User: My target is a bacterial Mor transcription activator domain-containing protein, possibly just one domain of it, and my binder is an antibody Fv.

Target: MDLSHSWGKGYDPVHELMRAIILRAVEDYNSKGELKEEAIEYMNSEEEEYIFSFRAICRRFGFDPDKTRYAIMNAQHRISTRRRAA

Starting design: VH: EVQLVQSGAEVKKPGSSVKVSCKASGGSLSSYAYSWVRQAPGQGLEWMGGIIPFLGRTNYAQKFQGRVTITADESTSTAYMELSSLRSEDTAVYYCARSSREPDIGLGSWGQGTLVTVSS VL: NFMLTQPHSVSESPGKTVTISCTRSSGSIGDLLFYWYQQRPGSAPTTVIYRNNKRPSGVPDRFSGSIDSSSNSASLTISGLKTEDEADYYCQSFDISSLLWVFGGGTKLTVL

Folding the sequences together gives this model.
Amino acid sequence: MDLSHSWGKGYDPVHELMRAIILRAVEDYNSKGELKEEAIEYMNSEEEEYIFSFRAICRRFGFDPDKTRYAIMNAQHRISTRRRAA
Amino acid sequence: EVQLVQSGAEVKKPGSSVKVSCKASGGSLSSYAYSWVRQAPGQGLEWMGGIIPFLGRTNYAQKFQGRVTITADESTSTAYMELSSLRSEDTAVYYCARSSREPDIGLGSWGQGTLVTVSS
Amino acid sequence: NFMLTQPHSVSESPGKTVTISCTRSSGSIGDLLFYWYQQRPGSAPTTVIYRNNKRPSGVPDRFSGSIDSSSNSASLTISGLKTEDEADYYCQSFDISSLLWVFGGGTKLTVL
Repeated sequence: MDLSHSWGKGYDPVHELMRAIILRAVEDYNSKGELKEEAIEYMNSEEEEYIFSFRAICRRFGFDPDKTRYAIMNAQHRISTRRRAA
Repeated sequence: EVQLVQSGAEVKKPGSSVKVSCKASGGSLSSYAYSWVRQAPGQGLEWMGGIIPFLGRTNYAQKFQGRVTITADESTSTAYMELSSLRSEDTAVYYCARSSREPDIGLGSWGQGTLVTVSS
Repeated sequence: NFMLTQPHSVSESPGKTVTISCTRSSGSIGDLLFYWYQQRPGSAPTTVIYRNNKRPSGVPDRFSGSIDSSSNSASLTISGLKTEDEADYYCQSFDISSLLWVFGGGTKLTVL
């Protein structure tokens, strides 16, 4: 079974997914309604053992989760909402 | 809670293709991952593949690689699964299911299922 | 990647407690989060446990999930069994290395 050729490169797809999850949360936070509420709940969660939790992803990338959440929620329009296939 | 509404049952001949749709009511596809899971009569759940729109990725189980194509139309909030070169063992109920924004997560909402019968 | 192994069937009497195991073939159970689905005949699956031990709204508290490092398994426990609990139960997790969803083979619960 050779799934490696589809997703391939081990670590890179996981990091791309982690980044995409954070960027989606930023975009949803800057939207309205249920998506914004879900983004707030996600970023405010104390969960850290779940590998895709906000706190775990921040730690994986070397960022302080609390400072990062503050920056996202108070940046107004500073944080890019670009999503990329990279 | 999102509702996932799938297209109706189909009867197909061996060698043909089937395309099943899954419309997400009231929501955007771009915030969530979607999976297709099938179940042959009397058998367990079998993951076929999924699409992660916000990552721009589509993944397939090895068993179906080359025969399955999963797509999404964001403008209609509809995901599609197409299975080609049908055989009698492809007779199954095909489900779409939505993951959370964290794709390693469980399938929180399930469509009603679409029976596909492959017979000669 | 890894496989999830469940017993093919389990049975127990009404009012009693049953535990359905889900054993990870390789790697530590503690590195994963587990989900449990209930499927009654003729119906789509529904989630009864998410993220190891949490219940969605509407799922009775007699359903519980747990992780056991010593047996490298996740478990679904149903106490106070009712005849309506008779169903197939599936565990599921995610293979991080391949980004694939992984299902257990399912367990048929019979309530005698």

What is the site like?

Reply: It combines helices and loops. Leu17, Ala20, Ile21, Tyr50, Ile51 and Phe52 offer nonpolar surface, while Arg24, Asp28, Glu38, Glu41 and Glu47 supply charge. All structures and binding outcomes here are computed, and none is measured. Numbering runs sequentially along each chain; binder residues are marked VH or VL, and unmarked residues are the target's. Each trial modifies the template, meaning the best design so far, and is compared with it.

User: VH Asp104, in CDR-H3, only grazes Tyr50. Is binding up, down or flat after VH Asp104Phe?

Reply: Flat, by prediction, so the template stays. The pose shifts and the ring settles against Leu17 and Ile21, but VH Leu55 leaves Glu16, perhaps offsetting the gain.

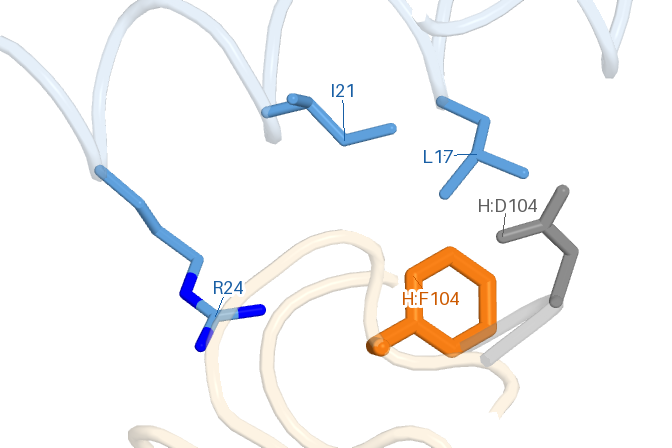
VH Asp104Phe near Leu17, Ile21 and Arg24, with the old side chain gray (overlaid on the new pose), the new one orange and target residues blue. Each close-up shows one of several predicted models, with close polar atoms joined by dashes; some don't hold up in repeat predictions, and the text doesn't count them.

User: Neither VH Glu102 in CDR-H3 nor VL Leu32 in CDR-L1 holds a steady contact. Does VH Glu102Ile + VL Leu32Ile lose affinity?

Reply: No, it gains predicted affinity and becomes the template. In a shifted pose, VH Ile102 meets Asp28, VH Arg101 pairs with Glu41, and VH Pro103 reaches Phe52. VL Ile32 finds no lasting partner. Removing a negative charge near acidic residues may help, though neither replacement is tested alone.

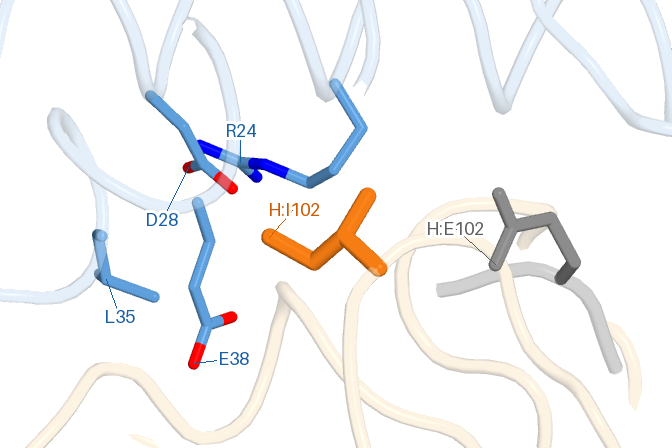
VH Glu102Ile with Arg24, Asp28, Leu35 and Glu38.

User: VL Asp31, in CDR-L1, has no stable contact. Tell me if VL Asp31Tyr compromises binding.

Reply: It doesn't; it strengthens predicted binding and is carried forward. The tyrosine lies against Tyr50 and Ile51, nonpolar surface that probably suits a ring better than a short carboxylate.

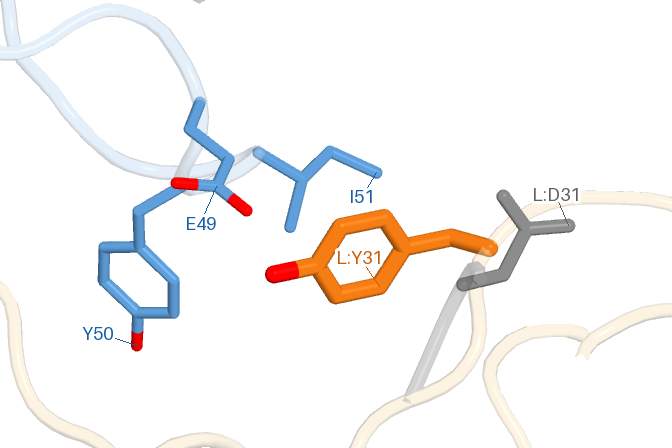
VL Asp31Tyr with Glu49, Tyr50 and Ile51.

User: VH Leu55, in CDR-H2, covers Glu16, Leu17 and Ala20; VH Arg101, in CDR-H3, touches Glu38 and pairs with Glu41. Does VH Leu55Asn + VH Arg101Ile retain, exceed or fall short of the template's binding?

Reply: It is predicted to retain it, and the template stands. The asparagine only skims Glu16 and Ala20, while the isoleucine meets Ile21 and Arg24. New packing may balance the lost salt bridge.

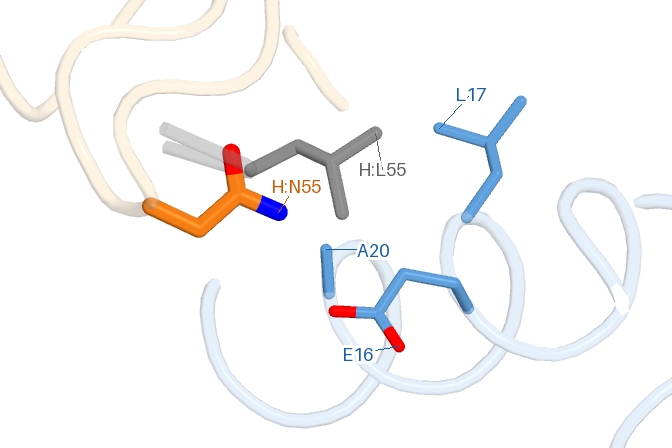
VH Leu55Asn with Glu16, Leu17 and Ala20.

User: VL Leu99, in CDR-L3, rests on Pro13. I only have budget for improvements. Does VL Leu99Tyr qualify?

Reply: It doesn't; computed binding is flat. The tyrosine keeps Pro13, hydrogen-bonds to its backbone and reaches Leu17, yet these additions bring no clear benefit.

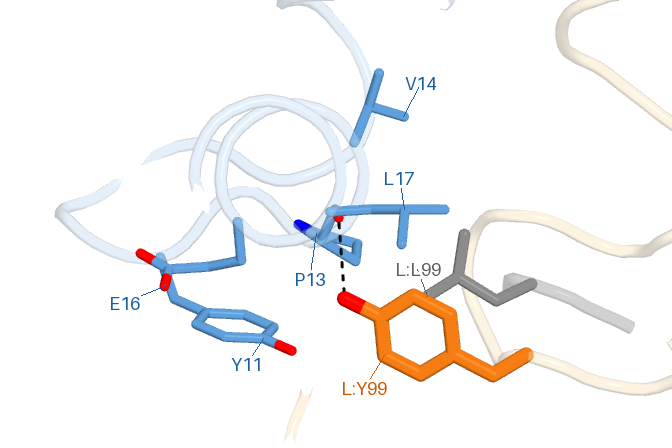
VL Leu99Tyr with Pro13, Val14 and Leu17.

User: VL Leu33, in CDR-L1, sits against Tyr50. Up, down or flat after VL Leu33Tyr?

Reply: Down, in the prediction. The tyrosine keeps Tyr50 and hydrogen-bonds to Glu47, but VH Phe54 loses Arg24, VH Leu55 loses Ala20, and VH Arg101 trades its Glu41 salt bridge for Glu38. The larger side chain may disturb the fit elsewhere.

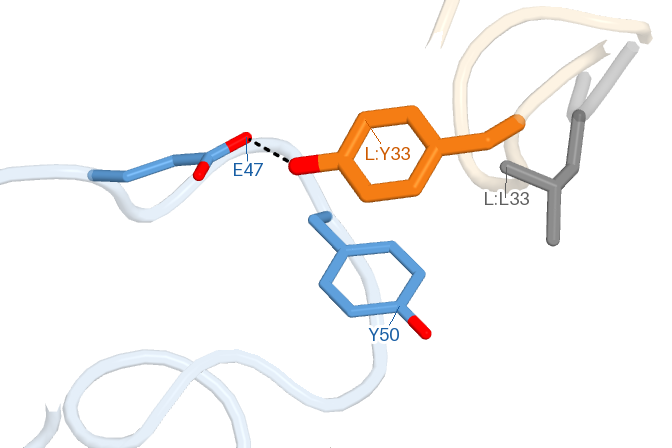
VL Leu33Tyr with Glu47 and Tyr50.

User: VH Ser28, in CDR-H1, lacks a steady partner, and VH Ile102 now lies on Arg24 and Ala25. Does VH Ser28Gly + VH Ile102Gly lose affinity?

Reply: No, predicted affinity is preserved, leaving the template unchanged. The glycines make only glancing contacts, but VH Arg101 gains salt bridges to Glu34 and Glu38, possibly compensating for the missing isoleucine.

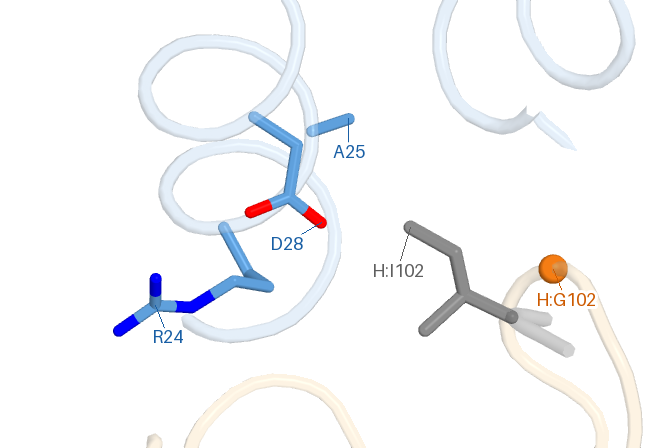
VH Ile102Gly with Arg24, Ala25 and Asp28.

User: Tell me if VH Ser28Val, replacing that same unengaged serine, compromises binding.

Reply: No, modelled binding is intact, though no better. Valine reaches Leu35, apparently too small a gain to matter, and the serine stays.

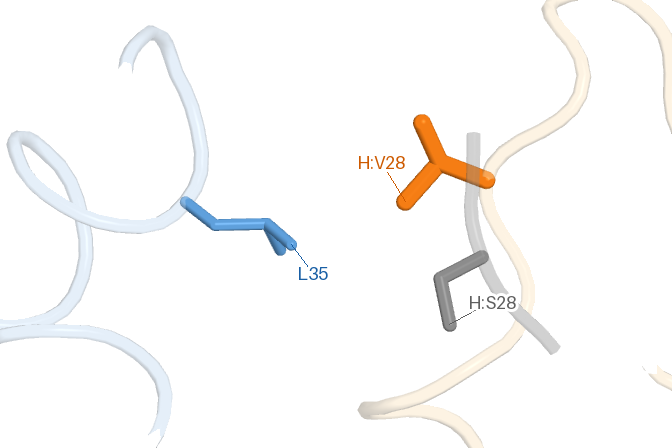
VH Ser28Val with Leu35.

User: VL Arg51, in CDR-L2, forms a salt bridge with Glu47 and leans on Tyr50. Does VL Arg51His retain, exceed or fall short of the template's binding?

Reply: It is predicted to fall short. Histidine keeps Tyr50 but loses the salt bridge, probably because it is shorter and mostly uncharged.

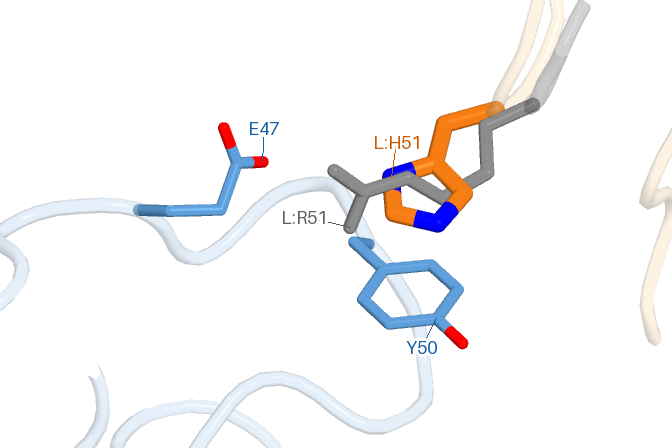
VL Arg51His with Glu47 and Tyr50.

User: VH Ser30, in CDR-H1, hydrogen-bonds to Arg24. Does VH Ser30Asp earn a place in my budget?

Reply: It doesn't; expected binding is flat. Despite their opposite charges, the aspartate merely brushes Arg24. Losing the serine's hydrogen bond seems to cost little.

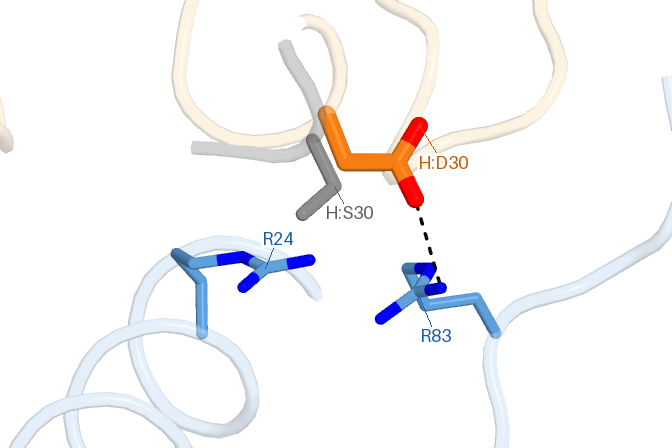
VH Ser30Asp with Arg24 and Arg83.

User: VH Ile105, in CDR-H3, contacts Phe52, and VL Tyr31 covers Tyr50 and Ile51. Up, down or flat after VH Ile105Leu + VL Tyr31Asp?

Reply: Far down, by prediction. The pose shifts, the leucine hardly reaches Leu17 and Phe52, and the aspartate holds no contact. VH Phe54 also leaves Ile21 and Arg24. Undoing the helpful tyrosine likely contributes, but the two effects aren't separated.

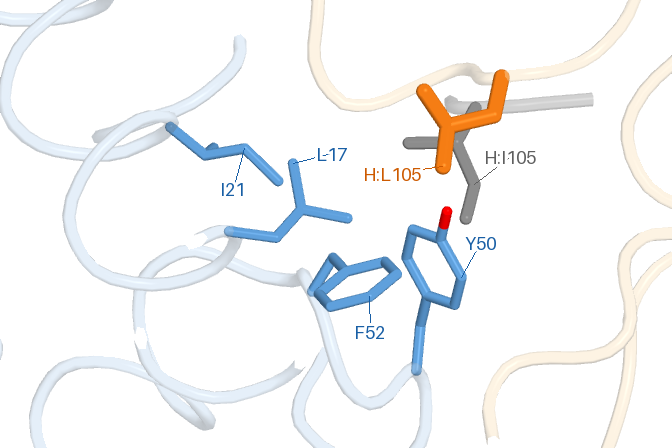
VH Ile105Leu with Leu17, Ile21, Tyr50 and Phe52.

User: VH Ile105 touches Phe52, while VH Gly108, in the same loop, has no regular contact. Does VH Ile105Phe + VH Gly108Glu lose affinity?

Reply: Yes, predicted affinity drops. The phenylalanine meets Leu17 and Phe52, and the glutamate stays unengaged, but VH Phe54 loses Ile21, VH Arg101 loses Glu41, and VL Tyr31 loses Ile51. Either added bulk or a less flexible, more acidic loop could be responsible.

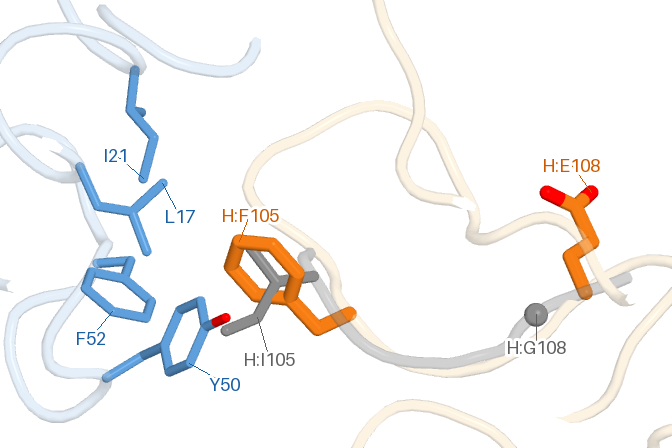
VH Ile105Phe + VH Gly108Glu with Leu17, Ile21, Tyr50 and Phe52.

User: Given that VL Tyr31 lies against Tyr50 and Ile51, tell me if VL Tyr31Lys compromises binding.

Reply: Yes, modelled binding is compromised. Lysine hydrogen-bonds to the Glu49 backbone but gives up the packing. Since aspartate also trails tyrosine here, the ring seems more useful than either charge.

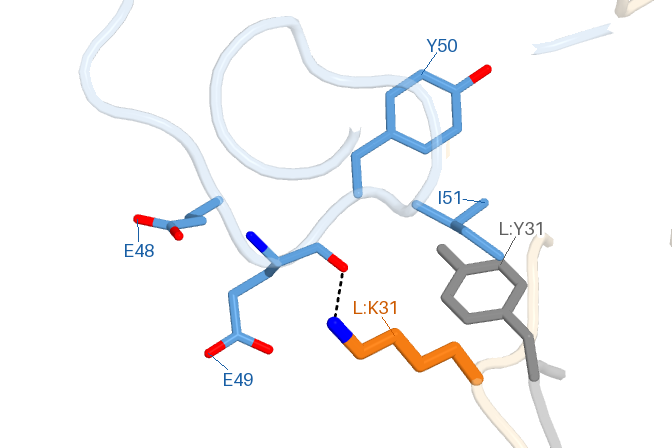
VL Tyr31Lys with Glu49, Tyr50 and Ile51.

User: VH Pro103, in CDR-H3, nestles against Tyr42, Tyr50 and Phe52, and its backbone hydrogen-bonds to Tyr50. Does VH Pro103Ala retain, exceed or fall short of the template's binding?

Reply: It exceeds it in the prediction and becomes the template. Alanine keeps the hydrogen bond and fits against Ile21, Tyr42 and Phe52. VH Ser31 gains Arg24, and VH Tyr32 gains Leu35 and Glu38. Removing proline's rigid ring may let the loop settle better.

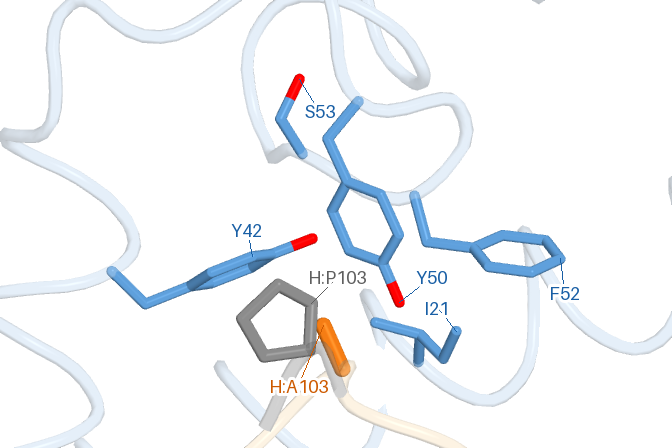
VH Pro103Ala with Ile21, Tyr42, Tyr50 and Phe52.

User: VH Pro53, in CDR-H2, makes no consistent contact, and VL Leu33 still touches Tyr50. Does VH Pro53Leu + VL Leu33Tyr qualify for my budget?

Reply: It doesn't; predicted binding goes down. The new leucine finds no partner. The tyrosine again bonds to Glu47, while VH Ser31 loses Arg24 and VH Tyr32 loses its bond to Glu38, suggesting another local gain paid for elsewhere.

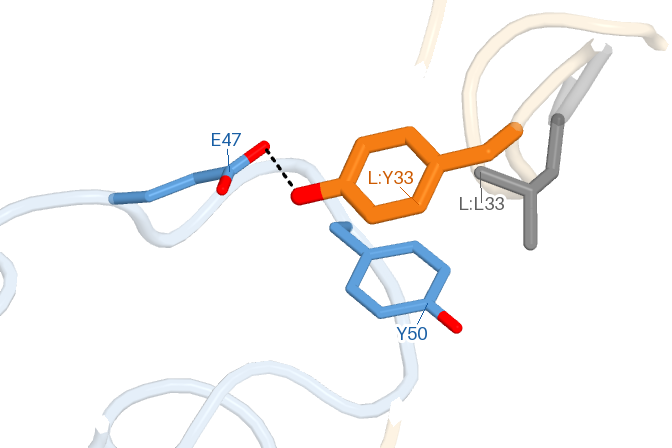
VL Leu33Tyr, from the paired replacement, with Glu47 and Tyr50.

User: And VL Leu33Tyr alone on this template, replacing the leucine on Tyr50: up, down or flat?

Reply: Down again, as computed, so the loss doesn't require the VH replacement. The Glu47 bond forms, but VL Tyr31 loses its packing on Ile51 and its side-chain hydrogen bonds, gaining a backbone bond instead. The neighbouring tyrosines may compete for room.

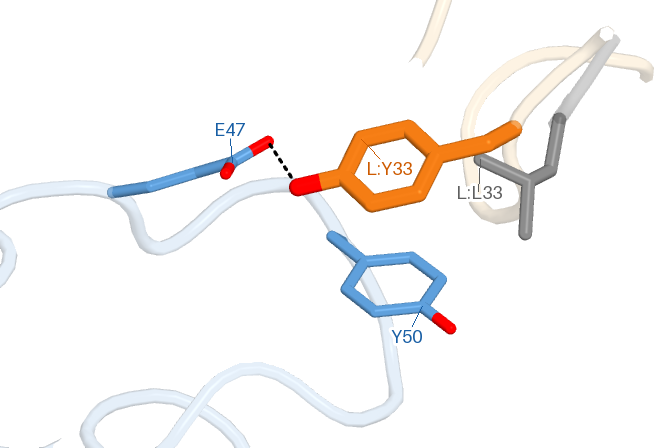
VL Leu33Tyr alone, with Glu47 and Tyr50.

User: VH Ala103 sits among Ile21, Tyr42 and Phe52. Does VH Ala103Ile lose affinity?

Reply: Yes, the predicted loss is large. Isoleucine keeps the backbone bond, Ile21 and Tyr42, but trades Phe52 for Tyr50. VH Ser31, VH Leu55 and VH Ile102 all lose contacts. With alanine ahead of both proline and isoleucine, space here is probably tight.

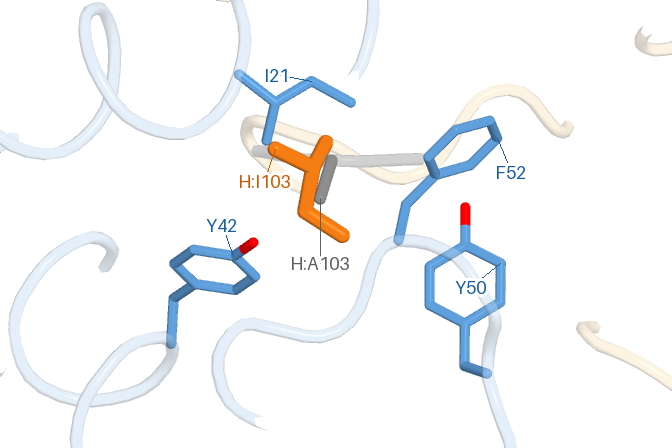
VH Ala103Ile with Ile21, Tyr42, Tyr50 and Phe52.

User: VH Tyr32, in CDR-H1, touches Leu35 and hydrogen-bonds to Glu38; VH Arg57, in CDR-H2, hydrogen-bonds to Tyr11. Tell me if VH Tyr32Arg + VH Arg57Pro compromises binding.

Reply: Yes, binding is expected to weaken. The new arginine pairs with Glu38 but abandons Leu35, and the proline only grazes Tyr11. VH Phe54 and VH Leu55 also lose packing, perhaps because proline distorts their loop, though either replacement could be at fault.

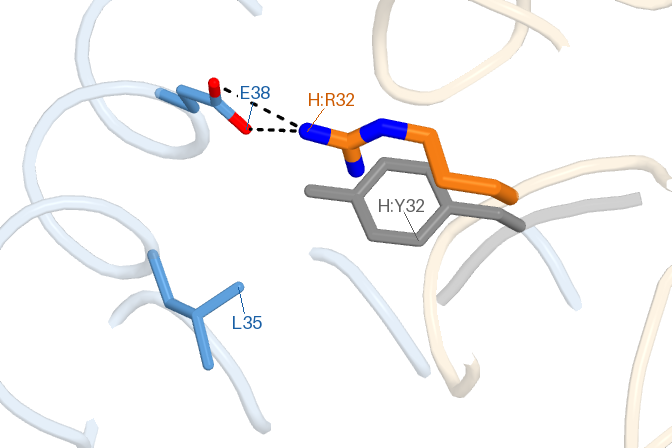
VH Tyr32Arg with Leu35 and Glu38.

User: Which design comes out best overall?

Reply: The one carrying VH Glu102Ile + VH Pro103Ala + VL Asp31Tyr + VL Leu32Ile. Its predicted binding is far better than the start's, with moderate confidence in the modelled interface.

Final design: VH: EVQLVQSGAEVKKPGSSVKVSCKASGGSLSSYAYSWVRQAPGQGLEWMGGIIPFLGRTNYAQKFQGRVTITADESTSTAYMELSSLRSEDTAVYYCARSSRIADIGLGSWGQGTLVTVSS VL: NFMLTQPHSVSESPGKTVTISCTRSSGSIGYILFYWYQQRPGSAPTTVIYRNNKRPSGVPDRFSGSIDSSSNSASLTISGLKTEDEADYYCQSFDISSLLWVFGGGTKLTVL

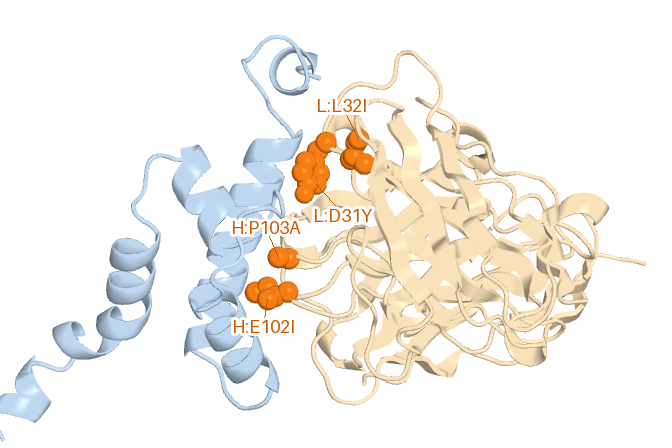
The final complex, with the target pale blue, the binder pale orange and side chains that differ from the start as orange spheres.

User: So what does this target want from a binder?

Reply: The predictions favor a small side chain at VH 103, tucked against Ile21, Tyr42 and Phe52 with its backbone bonded to Tyr50. Along the target loop from Glu47 to Ile51, they favor tyrosine at VL 31, leucine at VL 33, and arginine at VL 51 to pair with Glu47. An uncharged residue at VH 102 may help, though it changes only alongside other replacements.

In the final model, hydrophobic VH Phe54 and VH Leu55 cover the helix around Leu17 and Ala20, and VL Ile96 meets Val14 and Phe52. VH Tyr32, VH Arg57 and VH Arg101 add polar links to Glu38, Tyr11 and Glu41, respectively. None of these is tested alone, and VH Leu55 and VH Arg101 tolerate one joint replacement.

The predictions argue against branched bulk at VH 103, a charge at VL 31, tyrosine at VL 33 and histidine at VL 51. They also favor judging the whole interface, because a new local contact often comes with losses elsewhere.